Substitutions in a nanobody against a Corynebacterium antitoxin

The binder covers a mostly helical surface, with adjoining loops, on a ribbon-helix-helix domain protein from Corynebacterium, the antitoxin component of a toxin-antitoxin system. It is a 118-residue nanobody (VHH) that meets this surface with its three binding loops, CDR1 to CDR3, and part of its framework. All structures and changes in binding described here are computed predictions, not measurements.

Target sequence: MFGLFKKKEPASHIAADKTTTPMSPAMTLMMAQEIPMLDSKDRVRVYEILDNYDGPEITSQEELPQEIRDLMDL

Starting binder sequence: EVQLVESGGGLVQPGGSLTLSCAASGFTSDIYFMAWYRQAPGKKRELVAGVLFQRIISYMDSVKGRFTISRDNAKNSVYLQMNSLRAEDTAVYYCAASDWESGGPEYWGQGTLVTVSS

Predicted structure:
């Protein structure tokens, strides 16, 4: 079972203290367009990598973690 | 029928706050991306803030620290808390969403006007 599906019912929360963003808006849009082409296993892995990302903001395709680039054939 | 309905726009003074809301309905699969865009007169529509999956968040640079996006998965709703508003935030704000079956272009609401003026 994939962990992505275990916490589907979180309480609504509005977090004013989070300013961390792994990707620029342009990269987020590119990812949103490309992720549906992946199977569900690879979608889960991409989410996992981004959710645990703690490096500098990703502003281009070349700056994506290598595993994501490999999974998405980028 | 897929619908996105925005609310919460209005007239506010600089330094003020507004909360925008967007309710999504009619989607047949999970929504994996929800976002707020804005378009000021004479400018291109731009992504203000987005939520990819459950909590992968992005903000345009000029709103970081002032705006907060959040999502209520049970209601398929997304919110934008806008604080410390400035004249340059004046625009029509659009809600957008994508689900796994659409796989491509975002669906859009009709927009809600935010005016920040002295």
């Amino acid at each position: 079972m994939f962990g992505l599906f275990k916490k589907k019912e979180p309480a609504s929360h509005i977090a004013a203290d989070k300013t961390t963003t792994p990707m620029s808006p342009a990269m987020t849009l590119m990812m949103a367009q490309e992720i549906p082409m992946l199977d569900s296993k690879d979608r889960v892995r991409v989410y996992e990598i981004l959710d645990n990302y703690d490096g500098p903001e990703i502003t281009s395709q070349e700056e994506l973690p290598q595993e994501i680039r490999d999974l998405m054939d980028l | 029928e897929v619908q996105l309905v925005e609310s919460g726009g209005g007239l506010v003074q600089p330094g003020g706050s507004l909360t925008l809301s967007c309710a999504a309905s009619g989607f047949t699969s999970d929504i994996y991306f929800m976002a707020w865009y804005r378009q000021a007169p004479g400018k291109k529509r731009e992504l203000v803030a987005g939520v990819l999956f459950q909590r992968i968040i992005s903000y345009m640079d000029s709103v970081k620290g002032r705006f907060t996006i959040s999502r209520d998965n049970a209601k398929n709703s997304v919110y934008l808390q806008m604080n410390s508003l400035r004249a340059e935030d004046t625009a029509v704000y659009y809600c957008a969403a994508s689900d796994w079956e659409s796989g491509g272009p975002e669906y859009w609401g009709q927009g809600t006007l935010v005016t920040v003026s002295s």

Residues are numbered sequentially along each chain, not by an antibody scheme. Each candidate carries substitutions in the binder and is compared with its parent, the best design up to that point.

(1) With Q54K in CDR2 and W100V in CDR3, the binder ends up with better predicted binding. Gln54 only grazes target Tyr47, whereas Lys54 rests against it, plausibly through its long aliphatic stem. Trp100 covers target Ile35, Pro36 and Arg43, and the smaller valine keeps only Arg43. Binder Tyr32 now reaches target Ile35, perhaps using the vacated room, and binder Phe53 reaches target Val46. Neither substitution can be credited alone, and both are carried forward.

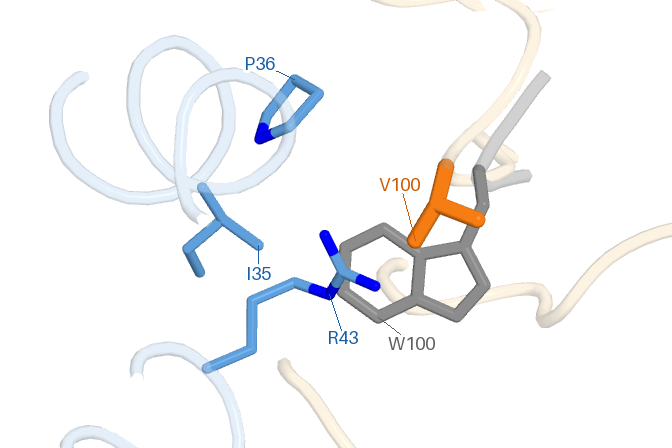
W100V beside target Ile35, Pro36 and Arg43, with the old side chain gray, the new one orange and target residues blue. Dashes in these pictures mark polar contacts in a single prediction; a bond that most other predictions lack is treated as absent in the text.

(2) Variant R55K with I56L, assessed against the target, shows a large loss in predicted affinity. In the parent's CDR2, Arg55 forms a salt bridge with target Asp51, and Ile56 nestles among target Pro22, Tyr47, Leu50 and Asp51. The candidate cannot be placed reliably, so its contacts are unknown. Since charge and hydrophobicity are conserved, side-chain shape probably matters at one or both positions. The parent is retained.

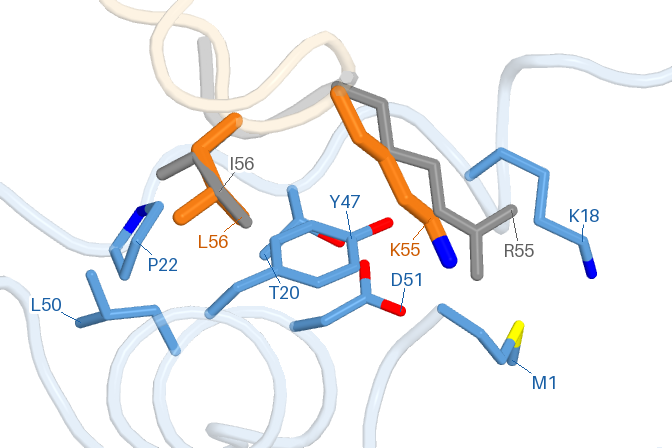
R55K and I56L overlaid on the parent's pose, near target Pro22, Tyr47, Leu50 and Asp51.

(3) Taken together, I57T in CDR2 and P105K in CDR3 appear to favor binding in the model. Thr57 keeps isoleucine's main-chain hydrogen bond with target Thr20, adds contact with Thr19, and hydrogen-bonds to Thr21, which isoleucine merely lies against. A small hydroxyl side chain seems suited to this polar target loop. Position 105 has no lasting contact before or after, although the neighboring Gly104 backbone gains a hydrogen bond to target Gln33. Either substitution may contribute, and both are kept.

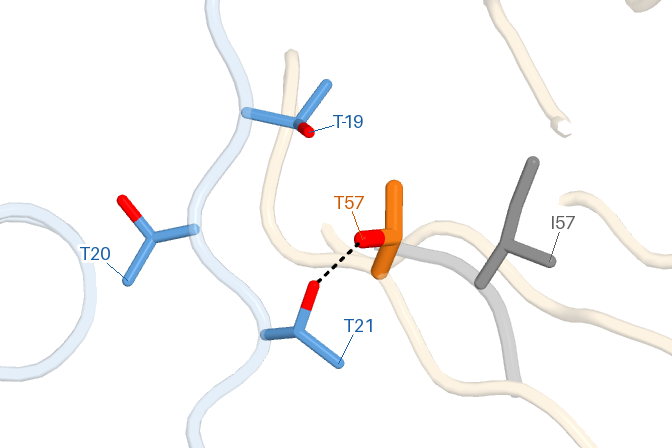
I57T beside target Thr19, Thr20 and Thr21.

(4) If R55N and S98A are introduced, binding to the target is predicted to improve. In this parent, Arg55 lies along target Lys18 and Thr19, hydrogen-bonds to the Thr20 backbone and Tyr47, and pairs with Asp51. Asn55 keeps the bonds to Thr20 and Tyr47, trades the salt bridge for a hydrogen bond, and adds another to the Lys18 backbone. Its compact amide may fit better between the target's loop and helix. Position 98 in CDR3 makes no stable contact either way, though an indirect effect remains possible. Both substitutions enter the parent.

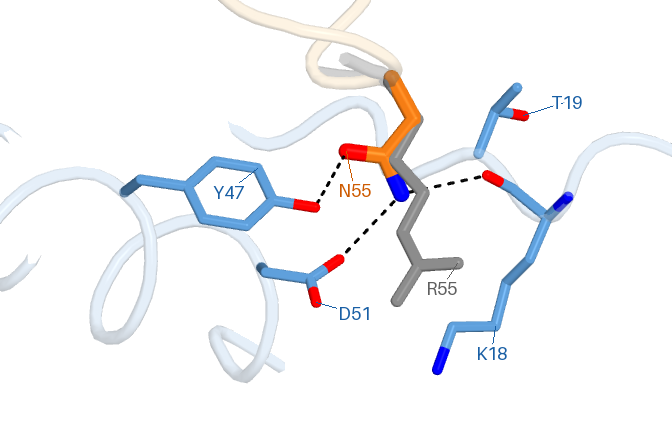
R55N among target Lys18, Thr19, Tyr47 and Asp51.

(5) As for F53V and S58M, both in CDR2, the binder ends up with far worse predicted binding. Phe53 spans target Ile35 and Tyr47, but valine reaches only Tyr47. Met58 touches target Pro25 and Thr28 while giving up serine's hydrogen bond to Thr28. The binder shifts, and its Lys54 and Asn55 lose hold of target Tyr47. Lost aromatic bulk, added bulk at position 58 or both could be responsible. Neither substitution is kept.

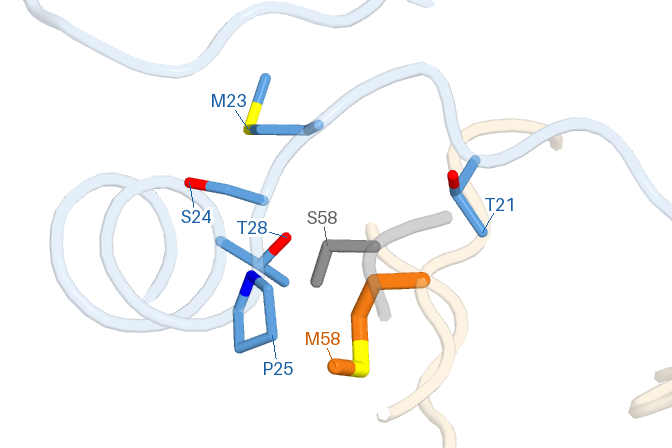
S58M near target Thr21, Pro25 and Thr28.

(6) Variant F33V with V100Q gives a large drop in computed affinity. In CDR1, Phe33 covers target Leu29 and Ala32, whereas valine reaches only Ala32. Gln100 adds a hydrogen bond to the existing contact with target Arg43. Elsewhere, binder Leu52 and Ser58 lose their packing against target Thr28, and binder Gly104 loses its bond to target Gln33. The new polar contact apparently cannot offset a looser fit along this helix, and the parent stands.

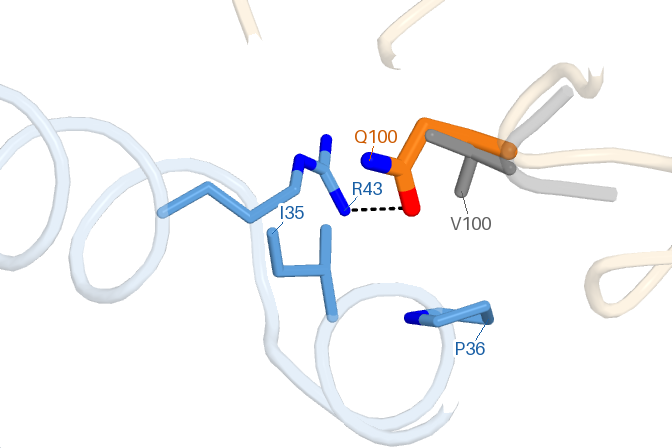
V100Q beside target Ile35, Pro36 and Arg43.

(7) As a pair, Y32K in CDR1 and Y59M in CDR2 appear to disfavor modelled binding strongly. Tyr32 hydrogen-bonds to the backbone of target Ala32 and lies over Ala32, Ile35 and Pro36, while binder Tyr59 only brushes target Thr21 and Pro25. No dependable pose emerges. A charged lysine is plausibly a poor replacement for a ring on that nonpolar patch, but its effect is not isolated. The pair is discarded.

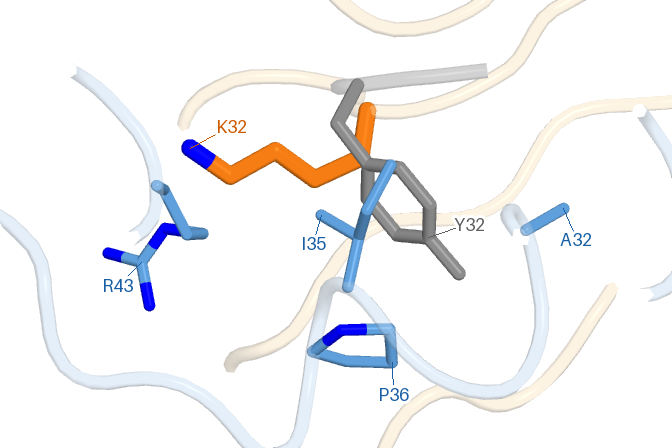
Y32K overlaid on the parent's pose, near target Ala32, Ile35, Pro36 and Arg43.

(8) If F33I and G104L are introduced, binding is expected to weaken sharply. The parent sets Phe33 against target Leu29 and Ala32 and bonds to target Gln33 through the Gly104 backbone. The candidate's placement is too uncertain to assign contacts. Isoleucine lacks the ring's broad face, and leucine may crowd CDR3 or restrict a conformation that glycine allows. The parent is unchanged.

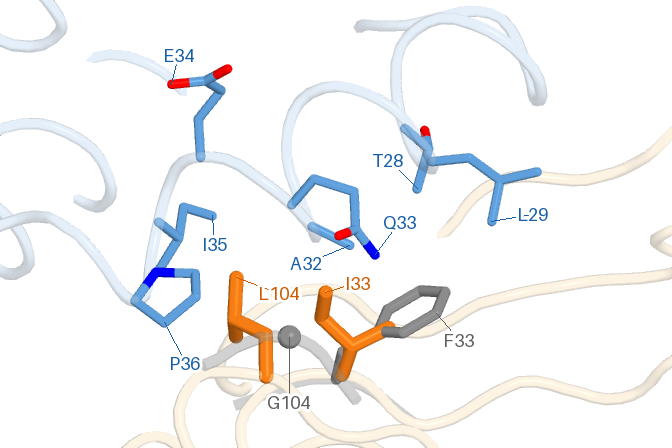
G104L and F33I overlaid on the parent's pose, near target Leu29, Ala32 and Gln33.

(9) With F33V and I56F, the binder ends up binding far worse in the prediction. No trustworthy arrangement of the complex is found. Valine again removes the ring that covers target Leu29 and Ala32, while phenylalanine may be too large for the space that binder Ile56 fills among target Pro22, Tyr47, Leu50 and Asp51. Both substitutions are dropped.

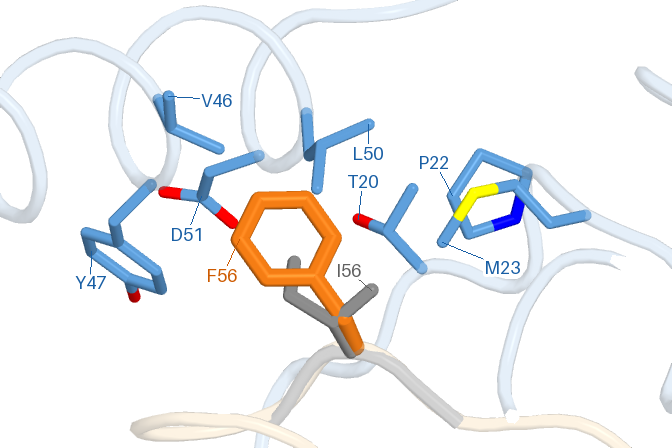
I56F overlaid on the parent's pose, among target Pro22, Tyr47, Leu50 and Asp51.

(10) Variant Y32V with G104L shows a steep loss in predicted affinity. Its contacts cannot be established with confidence. Valine is nonpolar, like the target patch at Ala32, Ile35 and Pro36, but has neither tyrosine's reach nor its hydroxyl. Leucine again replaces the glycine whose backbone bonds to target Gln33, so either change could explain the loss. The parent is retained.

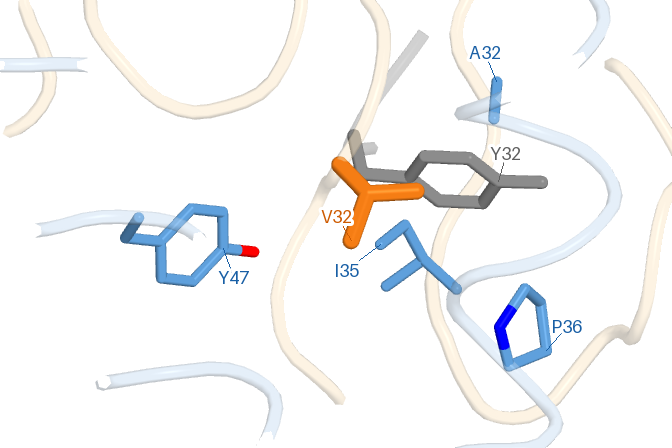
Y32V near target Ala32, Ile35, Pro36 and Tyr47.

(11) Taken together, T57I in CDR2 and E106L in CDR3 appear to disfavor binding in the model. Thr57 hydrogen-bonds with target Thr20 and Thr21, whereas Ile57 only skims that loop. Binder Asn55 also loses contact with target Thr19, and binder Gly104 its bond to target Gln33. Position 106 has no persistent contact in either form, so the missing hydroxyl is the more direct, though unproven, explanation. Neither change is kept.

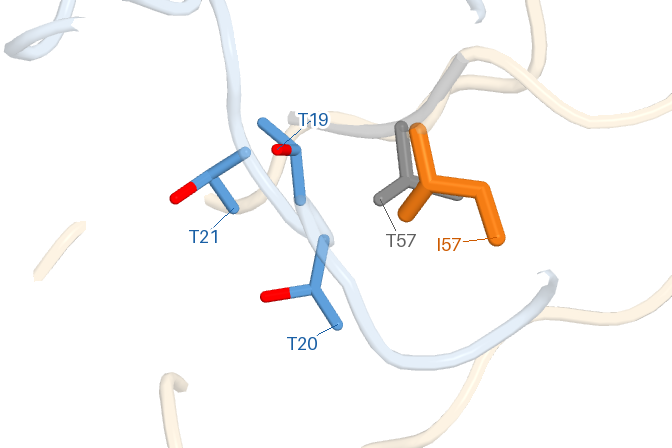
T57I beside target Thr19, Thr20 and Thr21.

(12) If N55H and V100W are introduced, predicted binding weakens greatly. His55 still touches target Tyr47 and bonds to Asp51, but lacks asparagine's hydrogen bonds to target Lys18, Thr20 and Tyr47. Trp100 regains target Ile35 and Pro36, yet the binder moves, and its Tyr32, Leu52 and Gly104 lose their contacts with target Ile35, Thr28 and Gln33, respectively. As in candidate 1, Trp100 and Tyr32 may compete for the same surface. The parent stands.

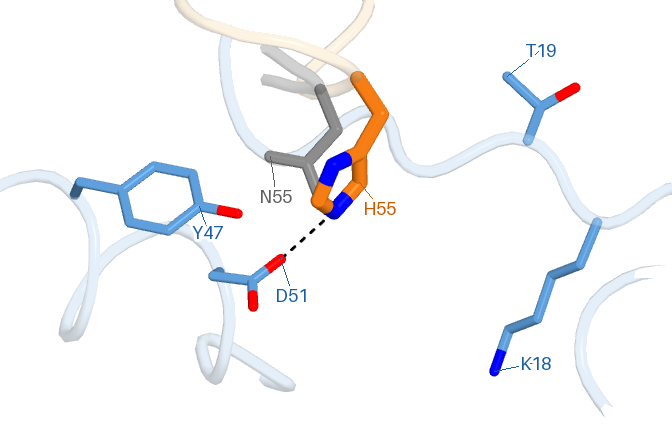
N55H among target Lys18, Thr19, Tyr47 and Asp51.

(13) As for T57I with A98S, the binder ends up with worse predicted binding. Here Ile57 keeps the main-chain bond with target Thr20 and rests on Thr19 and Thr21, but the hydrogen bond to Thr21 is gone. Binder Ser58 also loses its packing against target Thr28, while position 98 still makes no lasting contact. A loss with a different partner substitution strengthens the inference that the Thr57 hydroxyl matters. The candidate is set aside.

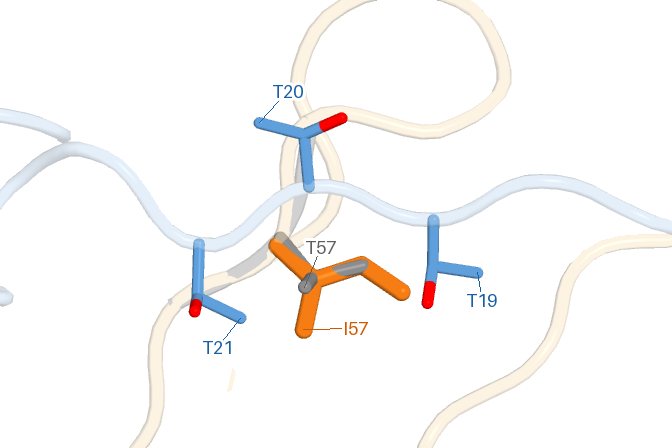
T57I with target Thr19, Thr20 and Thr21.

(14) Variant N55M with T57L, assessed against the target, gives a large loss in computed affinity. Both CDR2 positions exchange a short polar side chain for a longer nonpolar one, and no reliable pose results. The new side chains could not reproduce the parent's hydrogen bonds to target Thr21, Tyr47 and Asp51, which probably contributes. Neither is carried forward.

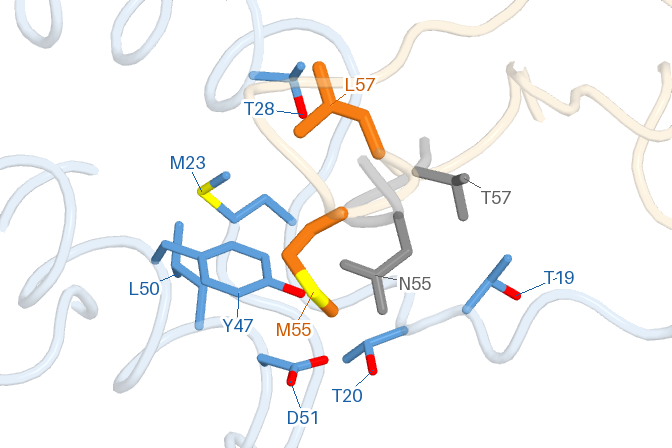
N55M and T57L overlaid on the parent's pose, near target Thr19, Thr20, Tyr47 and Asp51.

(15) In combination, F53A and N55T appear strongly unfavorable to modelled binding. Ala53 keeps target Tyr47 but loses Ile35, and Thr55 retains only the hydrogen bond to target Asp51. Binder Lys54 and Ile56 both leave target Tyr47, and Ile56 also leaves Asp51. New contacts from binder Asp30, Leu52 and Tyr59 to target Tyr47, Met31 and Thr21, respectively, evidently do not compensate. The parent is retained.

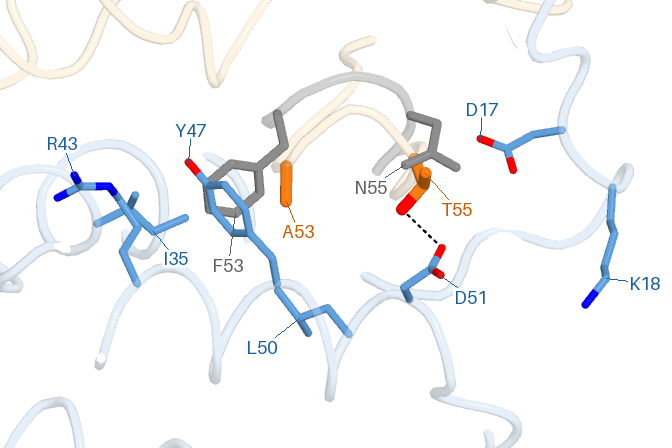
N55T and F53A near target Lys18, Ile35, Tyr47 and Asp51.

(16) If K54F and N55S are introduced, binding is expected to weaken markedly. Phe54 lies against target Tyr47, as lysine does, but Ser55 scarcely reaches it and makes none of asparagine's hydrogen bonds. The binder repositions, and its Thr57 loses its contacts with target Thr19, Thr20 and Thr21. Serine may be too short to link loop and helix, although the new ring could also drive the movement. Both are dropped.

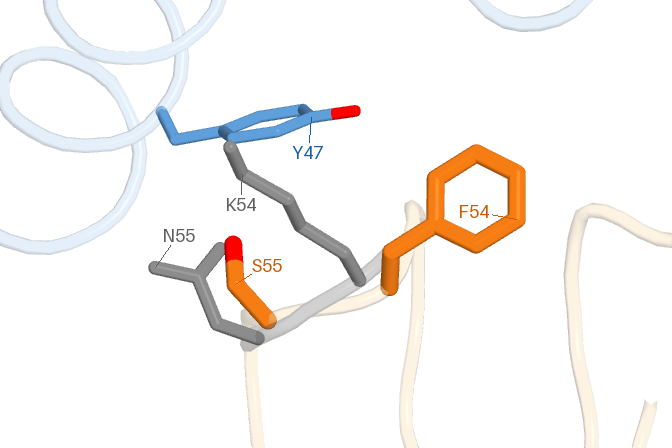
N55S and K54F beside target Tyr47, with the parent overlaid on the new pose.

The best design overall is candidate 4, which carries Q54K, R55N, I57T, S98A, W100V and P105K. It is predicted to bind far better than the starting design, and its interface is modelled with confidence.

Final binder sequence: EVQLVESGGGLVQPGGSLTLSCAASGFTSDIYFMAWYRQAPGKKRELVAGVLFKNITSYMDSVKGRFTISRDNAKNSVYLQMNSLRAEDTAVYYCAAADVESGGKEYWGQGTLVTVSS

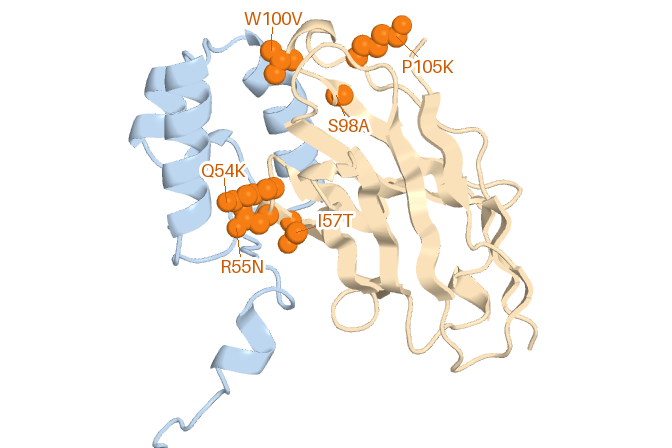
The final complex, with the target pale blue, the binder pale orange and side chains that differ from the start as orange spheres.

The predictions favor a binder that meets the target's Lys18 to Thr21 loop with compact hydrogen-bonding residues: Asn55, which also reaches target Tyr47 and Asp51, and Thr57. Between them, Ile56 fills a largely nonpolar site. Over the target's helices they favor aromatic rings, with Tyr32 on Ala32, Ile35 and Pro36, Phe33 on Leu29 and Ala32, and Phe53 between Ile35 and Tyr47. Binder Leu47, Leu52, Lys54 and a modest Val100 add packing, while Ser58, Lys64 and the Gly104 backbone make polar links to target Thr28, Glu57 and Gln33, respectively.

The predictions disfavor candidates that remove those rings, put a nonpolar side chain at position 57, replace Asn55 or Ile56, or enlarge positions 58, 100 or 104. Because the substitutions come in pairs, each single-position preference is an inference. Overall, the favored designs keep hold of both the target's loop and its helices, and a new local contact does not appear to repay loosening either.